An arginine on a strand, with acidic side chains around it and tyrosines and methionines farther out, marks this site on the STAS/SEC14 domain-containing protein from Adhaeribacter radiodurans. The binder is a helical miniprotein of 71 residues. Every structure here is computed rather than measured, and every verdict on whether a mutation helps, harms or preserves binding is likewise a computational prediction.

Target sequence: MMVYESDCFELEYLPEYCLLVVRWMGILEIEELVLMIRKIVEVVDKYKIENILLDATYVEASKSLTAIKTGPVLEYFTAPWPLPTIKKIARVTSGHDPYDEAITQQYQTLLQFKASNIEFRNFKHHYEAMFWLIDKIK

Starting binder: SLKKKILKKTSQLKTELFILLIEGKTIPEMEKVFDKRLKEILDLMEKDGKNYDKLIKEIEDYFAELKKKVN

In silico complex, binder last:
């Protein structure tokens, strides 16, 4: 069930798996990132979602790296994450190592700072992330 | 942007491919075959700047053929 879509991102809810699929396409823009995070929080709360798939496969990673290093992106990742029902977040990587590492450090810093029990893992492939989220691989 | 439409459609089809996978109707390697086809289409798009609607239809038709073969 598609619950939100724009030119830059979409949110698809899979109720059978208590799963939100978050897809980003193109260059990461701060205004759209803030909107995406707010929509994720709204949808997670509405449906009591337990699992998130962050699909970064089609991010324009080289063009987005400066925004995540020099802008206030970390504040937008950290401040609005009241996600009490989330247990697992899987991320499908862009394949651009500097971008993927920068994002991973921000997520790990956030989870450590919040003393969160949320499990976070990167995957190369969409099916691997999905298997982990639905407990097919441990 | 038309490139974003192609990428969005491809990502949606990967989720459908996973549903087929957990139903036992396909195999994990099929995602890699699908990614290879997408790369071929995107390379043509960058080289020629051809009609994106035709390319989206090619992706959809390819996925429909895959679904027929797994059923």
């Amino acid at each position: 069930m598609m619950v939100y879509e724009s030119d830059c991102f979409e949110l698809e809810y899979l109720p059978e798996y208590c799963l939100l699929v978050v897809r980003w396409m193109g260059i990461l823009e701060i205004e759209e990132l803030v909107l995406m995070i707010r929509k994720i929080v709204e949808v997670v709360d509405k449906y009591k979602i337990e699992n998130i798939l962050l699909d970064a496969t089609y991010v324009e990673a080289s063009k987005s790296l400066t925004a995540i290093k020099t802008g206030p992106v970390l504040e937008y990742f950290t401040a609005p994450w009241p996600l009490p029902t989330i247990k697992k977040i899987a991320r499908v990587t862009s394949g651009h190592d500097p971008y993927d590492e920068a994002i991973t450090q921000q997520y790990q810093t956030l989870l450590q700072f919040k003393a969160s029990n949320i499990e976070f893992r990167n995957f190369k492939h969409h099916y691997e992330a999905m298997f982990w989220l639905i407990d097919k691989i441990k | 942007s038309l490139k974003k439409k192609i990428l969005k459609k491809t990502s949606q089809l990967k989720t459908e491919l996973f549903i087929l996978l957990i139903e036992g109707k396909t195999i994990p390697e099929m995602e890699k075959v699908f990614d290879k086809r997408l790369k071929e289409i995107l390379d043509l798009m960058e080289k020629d700047g051809k009609n994106y609607d035709k390319l989206i239809k090619e992706i959809e038709d390819y996925f429909a053929e895959l679904k027929k073969k797994v059923n």

Problem: The binder's Lys8, on its first helix, hydrogen-bonds to the backbone of the target's Ser6 and lies against Glu10 and Met25. What does K8F do?

Solution: The calculation favors it, and it becomes the running best. Phe8 gives up the hydrogen bond but rests against the target's Asp7, Phe9, Glu10, Arg23 and Met25. The ring probably gains by covering more of the strand surface.

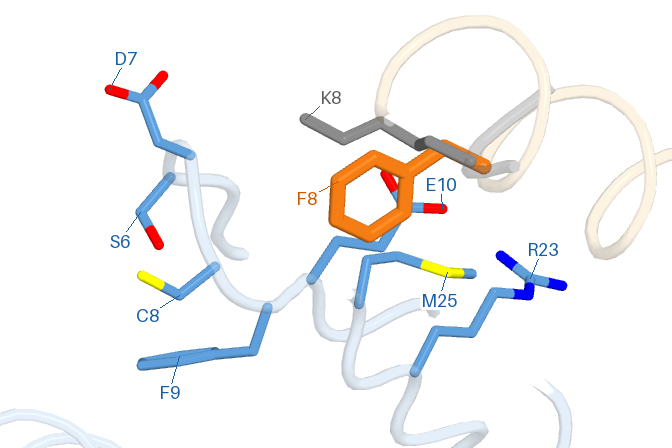
K8F near the target's Ser6, Glu10 and Met25, with the old side chain gray, the new one orange and target residues blue. Only one of the repeated predictions is pictured each time, with dashes for its possible hydrogen bonds; a bond that most other predictions lack is treated as absent in the text.

Problem: The binder's Phe18 sits against the target's Met130, Phe131 and Ile134. How does F18I compare?

Solution: Predicted binding is about the same, and Phe18 stays. Ile18 contacts the target's His126, Tyr127 and Met130, while the binder's Ile22 picks up Met130 and Ile134 and its Ser11 loses hydrogen bonds. Shared coverage of this hydrophobic patch may offset the losses.

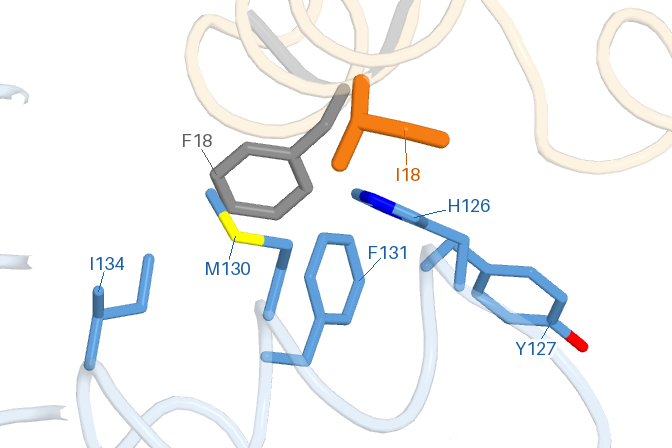
F18I beside the target's Tyr127, Met130, Phe131 and Ile134.

Problem: The binder's Phe8 covers the target's Asp7, Phe9, Glu10, Arg23 and Met25. What follows from F8D?

Solution: The design is strongly disfavored by the calculation and is dropped. No reliable bound arrangement emerges. Aspartate likely brings negative charge too near the target's Asp7 and Glu10, while offering little surface to Met25.

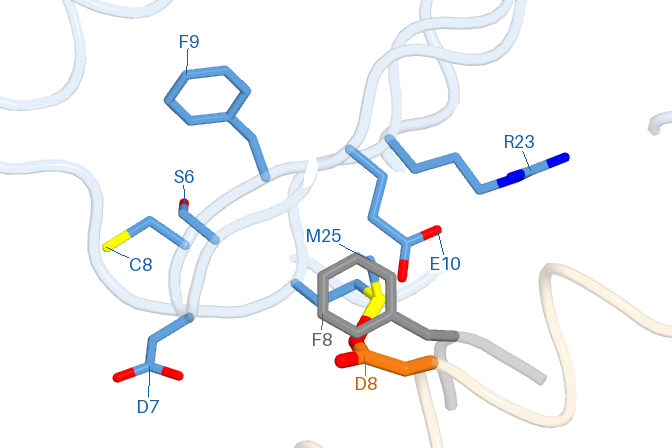
F8D near the target's Asp7, Glu10, Arg23 and Met25.

Problem: The binder's Leu21 touches the target's Tyr127 and Phe131. What is the effect of L21F?

Solution: The calculation sees little difference, so the running best stands. Phe21 keeps only Phe131, and the binder's Phe18 takes up Tyr127. The larger side chain seems to redistribute contacts without improving the fit.

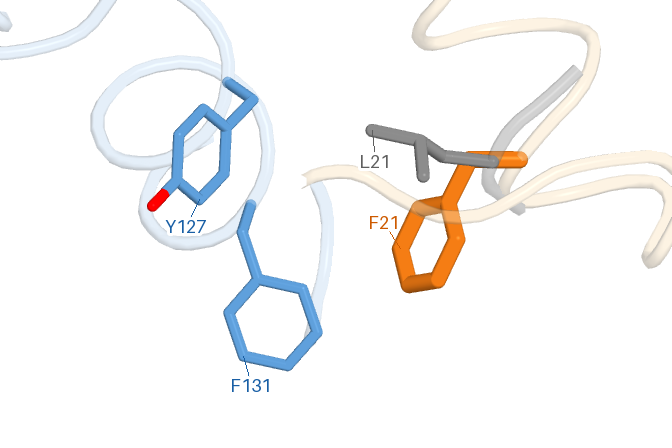
L21F with the target's Tyr127 and Phe131.

Problem: The binder's Phe8 lies over the strands around the target's Glu10, and its Thr15 hydrogen-bonds to the target's Arg23 and His126. How do F8K and T15D fare together?

Solution: A much weaker binder is expected, and neither mutation is kept. The complex cannot be modelled with confidence. Since the starting design accommodates Lys8, Asp15 is the likelier culprit, perhaps because a charge substitutes poorly for threonine's hydroxyl, but it is not tested alone.

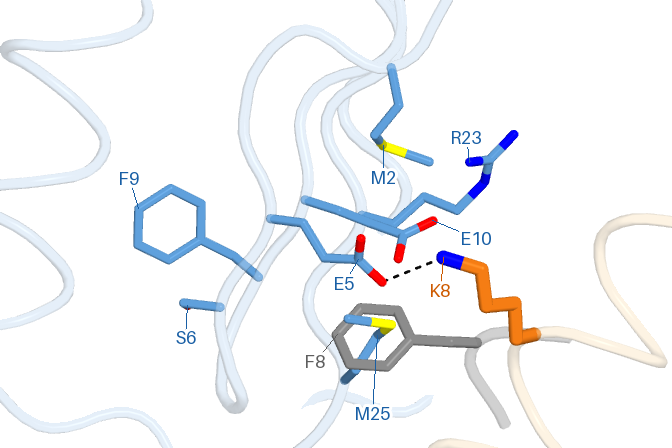
F8K near the target's Glu5, Ser6, Glu10 and Met25.

Problem: The binder's Leu7 rests against the target's Met25 and Tyr58. What happens with L7F?

Solution: This design is strongly favored by the calculation and takes over as the running best. Phe7 has the same partners, but an aromatic ring probably fills the space between methionine and tyrosine more fully. Elsewhere, the binder's Phe8 reaches the target's Trp24 and its Phe18 reaches Tyr127, while its Leu21 loses Tyr127 and Phe131.

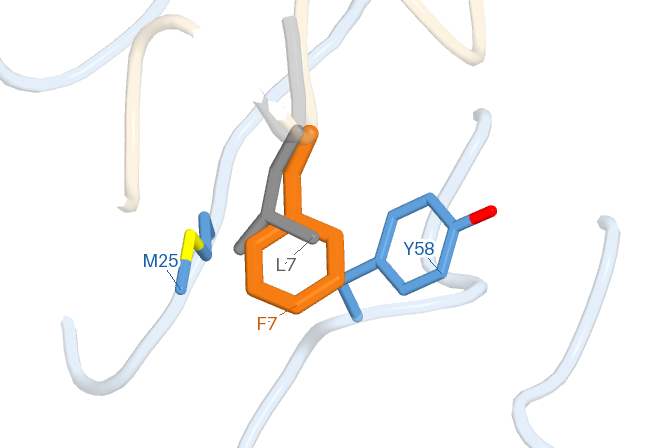
L7F with the target's Met25 and Tyr58.

Problem: The binder's Phe8 now contacts the target's Phe9, Glu10, Arg23 and Trp24, and its Ile22 contacts the target's Tyr17 and Ile134. What comes of F8W with I22Y?

Solution: The calculation heavily disfavors the pair, and both are discarded. It finds no trustworthy placement for the binder. Either larger side chain could crowd the interface, and their effects cannot be separated.

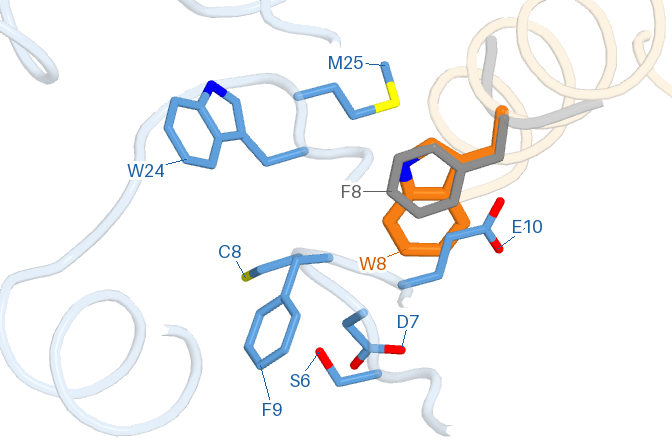
F8W near the target's Phe9, Glu10, Trp24 and Met25.

Problem: The binder's Glu23, late in the first helix, only grazes the target's Tyr17. How does E23Q turn out?

Solution: Expected binding is essentially unchanged, and the mutation is not adopted. Gln23 just brushes the target's Glu16 and Tyr17. The position is probably too peripheral for its charge to matter much.

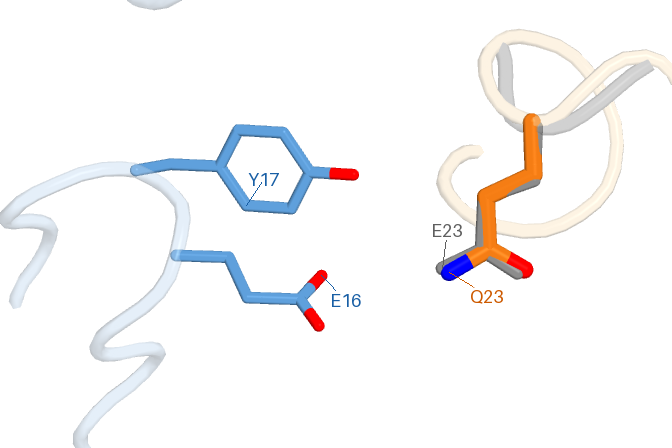
E23Q near the target's Glu16 and Tyr17.

Problem: The binder's Lys4 leans on the target's Met25, and its Phe8 on the target's Phe9, Glu10, Arg23 and Trp24. What do K4L and F8K do in combination?

Solution: The result is expected to be a stronger binder, and it is the new running best. Leu4 lies against the target's Asp7 and Met25. The restored Lys8 forms a salt bridge with Glu5, hydrogen-bonds to the Ser6 backbone and touches Asp7, Glu10 and Met25.

Lysine at position 8 was outdone by phenylalanine earlier, so context may matter. With Leu4 and Phe7 covering the target's Met25, a charge suited to the acidic surroundings could be worth more than another ring. Neither mutation can be credited alone.

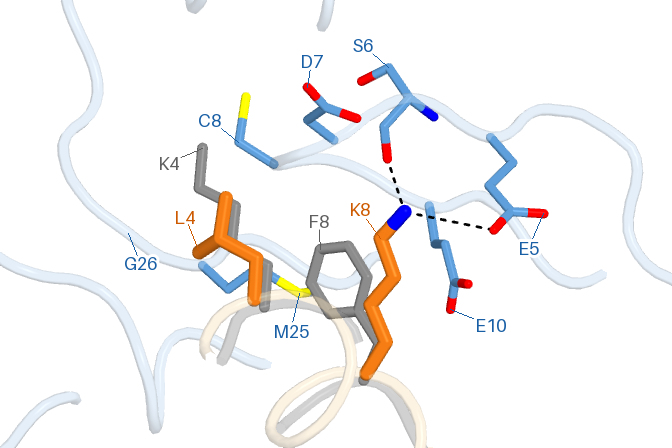
F8K and K4L with the target's Glu5, Ser6, Asp7, Glu10 and Met25.

Problem: The binder's Thr15 hydrogen-bonds to the target's Arg23. What does T15N change?

Solution: A far weaker binder is predicted, so threonine is retained. Asn15 bonds to the target's His126 instead, the binder shifts, and its Lys8 loses the Ser6 backbone bond. Threonine's compact shape and hydroxyl seem to suit this spot in a way that a longer amide does not.

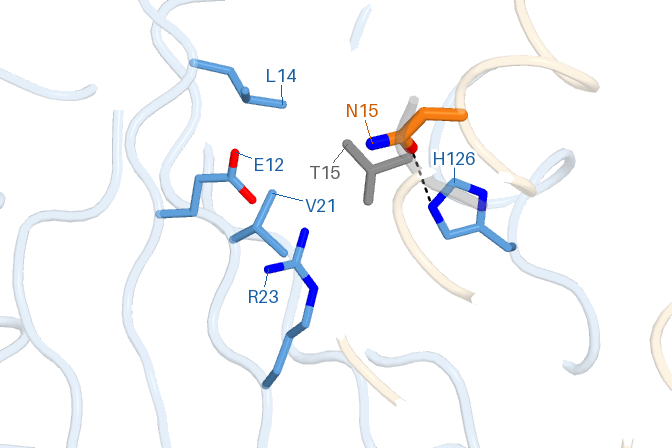
T15N with the target's Val21, Arg23 and His126.

Problem: The binder's Phe18 spans the target's Tyr127, Met130, Phe131 and Ile134, while its Leu66, on the third helix, lightly meets Tyr127. How does F18V with L66Y compare?

Solution: The design is sharply disfavored by the calculation and set aside. Val18 no longer reaches the target's Ile134, Tyr66 makes no lasting target contact, and the binder's Lys3 loses its salt bridge to Glu60. Valine may underfill the patch, or tyrosine may disturb the binder's own packing.

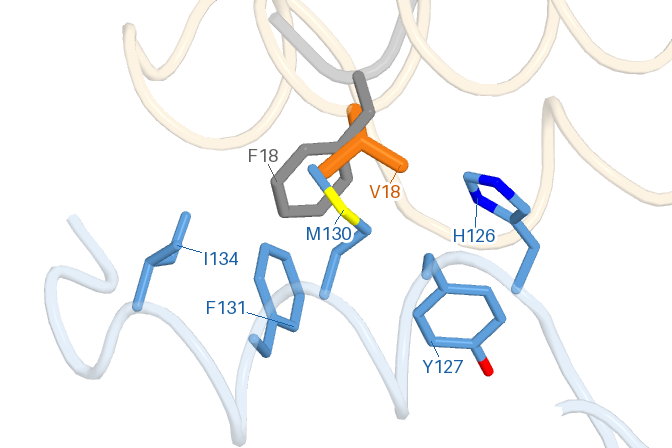
F18V beside the target's Tyr127, Met130, Phe131 and Ile134.

Problem: The binder's Gln12 hydrogen-bonds to the target's Glu10, and its Lys54, on the third helix, has no consistent target partner. What results from Q12R with K54E?

Solution: The calculation is indifferent, and neither is carried forward. Arg12 forms salt bridges with the target's Glu5 and Glu10 and touches Met2, but also presses close to the positive Arg23. Attraction and repulsion may cancel. Glu54 remains out of steady contact.

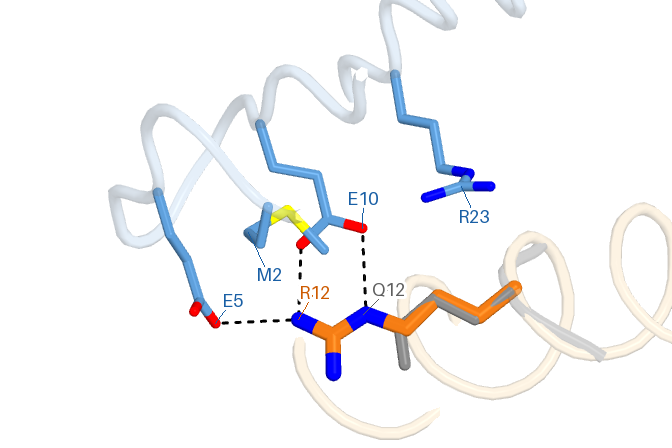
Q12R among the target's Met2, Glu5, Glu10 and Arg23.

Problem: What does Q12R do alone, replacing the binder glutamine that bonds to the target's Glu10?

Solution: Predicted binding again holds level, and Gln12 stays. Arg12 makes the same salt bridges and again approaches the target's Arg23. This suggests that K54E was not hiding a gain, and that added charge earns little where both signs are close by.

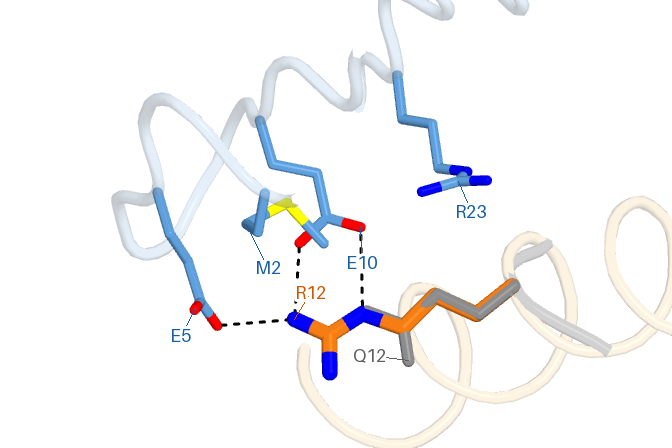
Q12R with the target's Glu5, Glu10 and Arg23.

Problem: The binder's Thr15 bonds to the target's Arg23, and its Ile19 rests on the target's Tyr17. What is the outcome of T15E with I19V?

Solution: The pair is expected to bind far more weakly and is left behind. Glu15 forms a salt bridge with the target's Arg23 and touches Leu14 and Val21, but sits near the like-charged Glu12. The binder's Ser11 loses its hydrogen bonds to Arg23 and Asp55, and Val19 drops away from Tyr17. The salt bridge may cost the surrounding polar network too much, though either mutation could contribute.

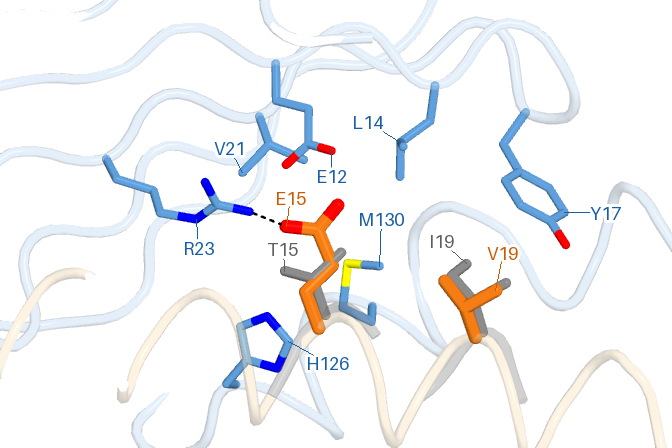
T15E and I19V with the target's Glu12, Leu14, Tyr17, Val21 and Arg23.

Problem: The binder's Phe18 covers the target's Tyr127, Met130, Phe131 and Ile134, and its Lys69, on the third helix, touches Phe131. How do F18W and K69H fare?

Solution: The calculation disfavors them by a wide margin, leaving the running best in place. Trp18 keeps those partners and adds the target's Tyr17, but the binder shifts and His69 holds no stable contact. Tryptophan's bulk may displace the helix, though the loss of Lys69 could also matter.

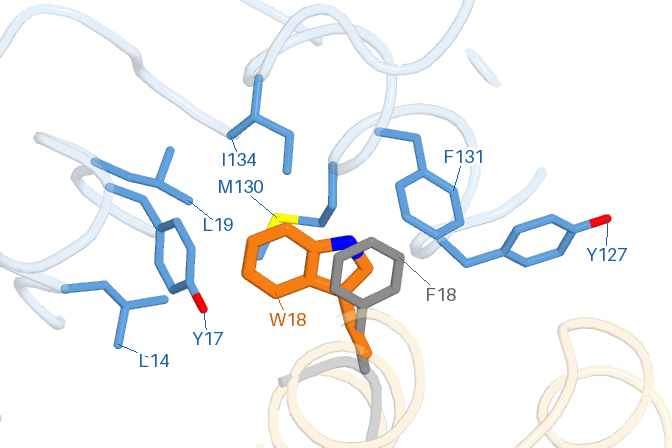
F18W with the target's Tyr17, Tyr127, Met130, Phe131 and Ile134.

Problem: The binder's Leu4 touches the target's Asp7 and Met25, and its Phe7 touches the target's Met25 and Tyr58. What happens with L4N and F7Y?

Solution: A much weaker binder is expected, and neither mutation is kept. Both positions retain their partners, with new hydrogen bonds from Asn4 to the target's Asp7 and from Tyr7 to its Glu60. However, the binder's Leu55 and Glu58 lose contact with the target's Tyr58. The new bonds may not repay the cost of stripping water from polar groups beside Met25, but the mutations' shares are unknown.

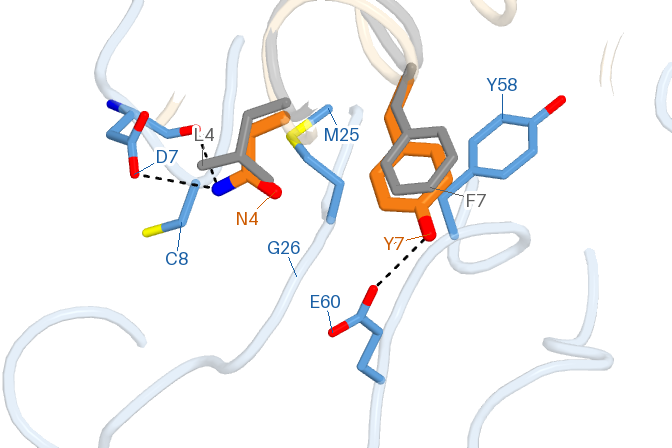
L4N and F7Y with the target's Asp7, Met25, Tyr58 and Glu60.

The best design overall is the one produced by K4L with F8K. It differs from the start only by K4L and L7F, since position 8 returns to lysine, and the calculation favors it greatly over the start, with a confidently predicted interface.

Final binder: SLKLKIFKKTSQLKTELFILLIEGKTIPEMEKVFDKRLKEILDLMEKDGKNYDKLIKEIEDYFAELKKKVN

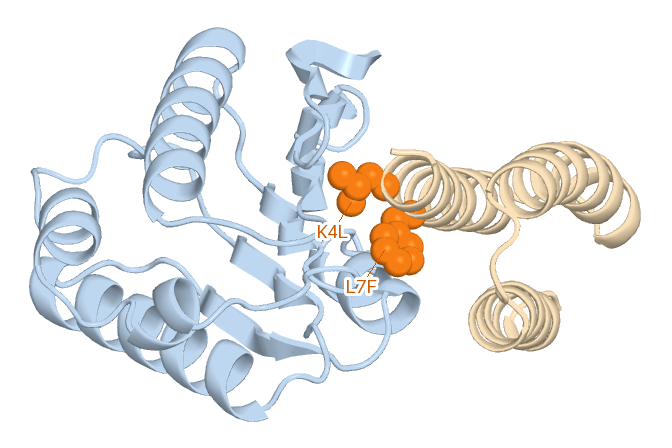
The final complex, with the target pale blue, the binder pale orange and side chains that differ from the start as orange spheres.

Against this target, the predictions favor a first helix with hydrophobic contacts at both ends and a polar middle. At one end, the binder's Phe7, the clearest single gain, meets the target's Met25 and Tyr58, supported by Leu4 and a salt bridge from Lys3 to the target's Glu60. Position 8 takes phenylalanine or, in the best design, lysine facing the target's acidic residues.

In the middle, the favored designs keep the small hydroxyl side chains of the binder's Ser11 and Thr15 at the target's Arg23. At the other end, the patch around the target's Met130 and Phe131 suits phenylalanine or isoleucine at binder position 18. The third helix adds contacts, with its Glu58 bonding to the target's Tyr58 and its Tyr62 to the target's His126.

The predictions argue against aspartate at binder position 8 and asparagine at 15. With less certainty, because these mutations come in pairs, they also discourage acids at 15, valine or tryptophan at 18, added bulk at 8 and 22, and polar replacements for Leu4 and Phe7. Extra salt bridges and hydrogen bonds do not by themselves bring a predicted gain here.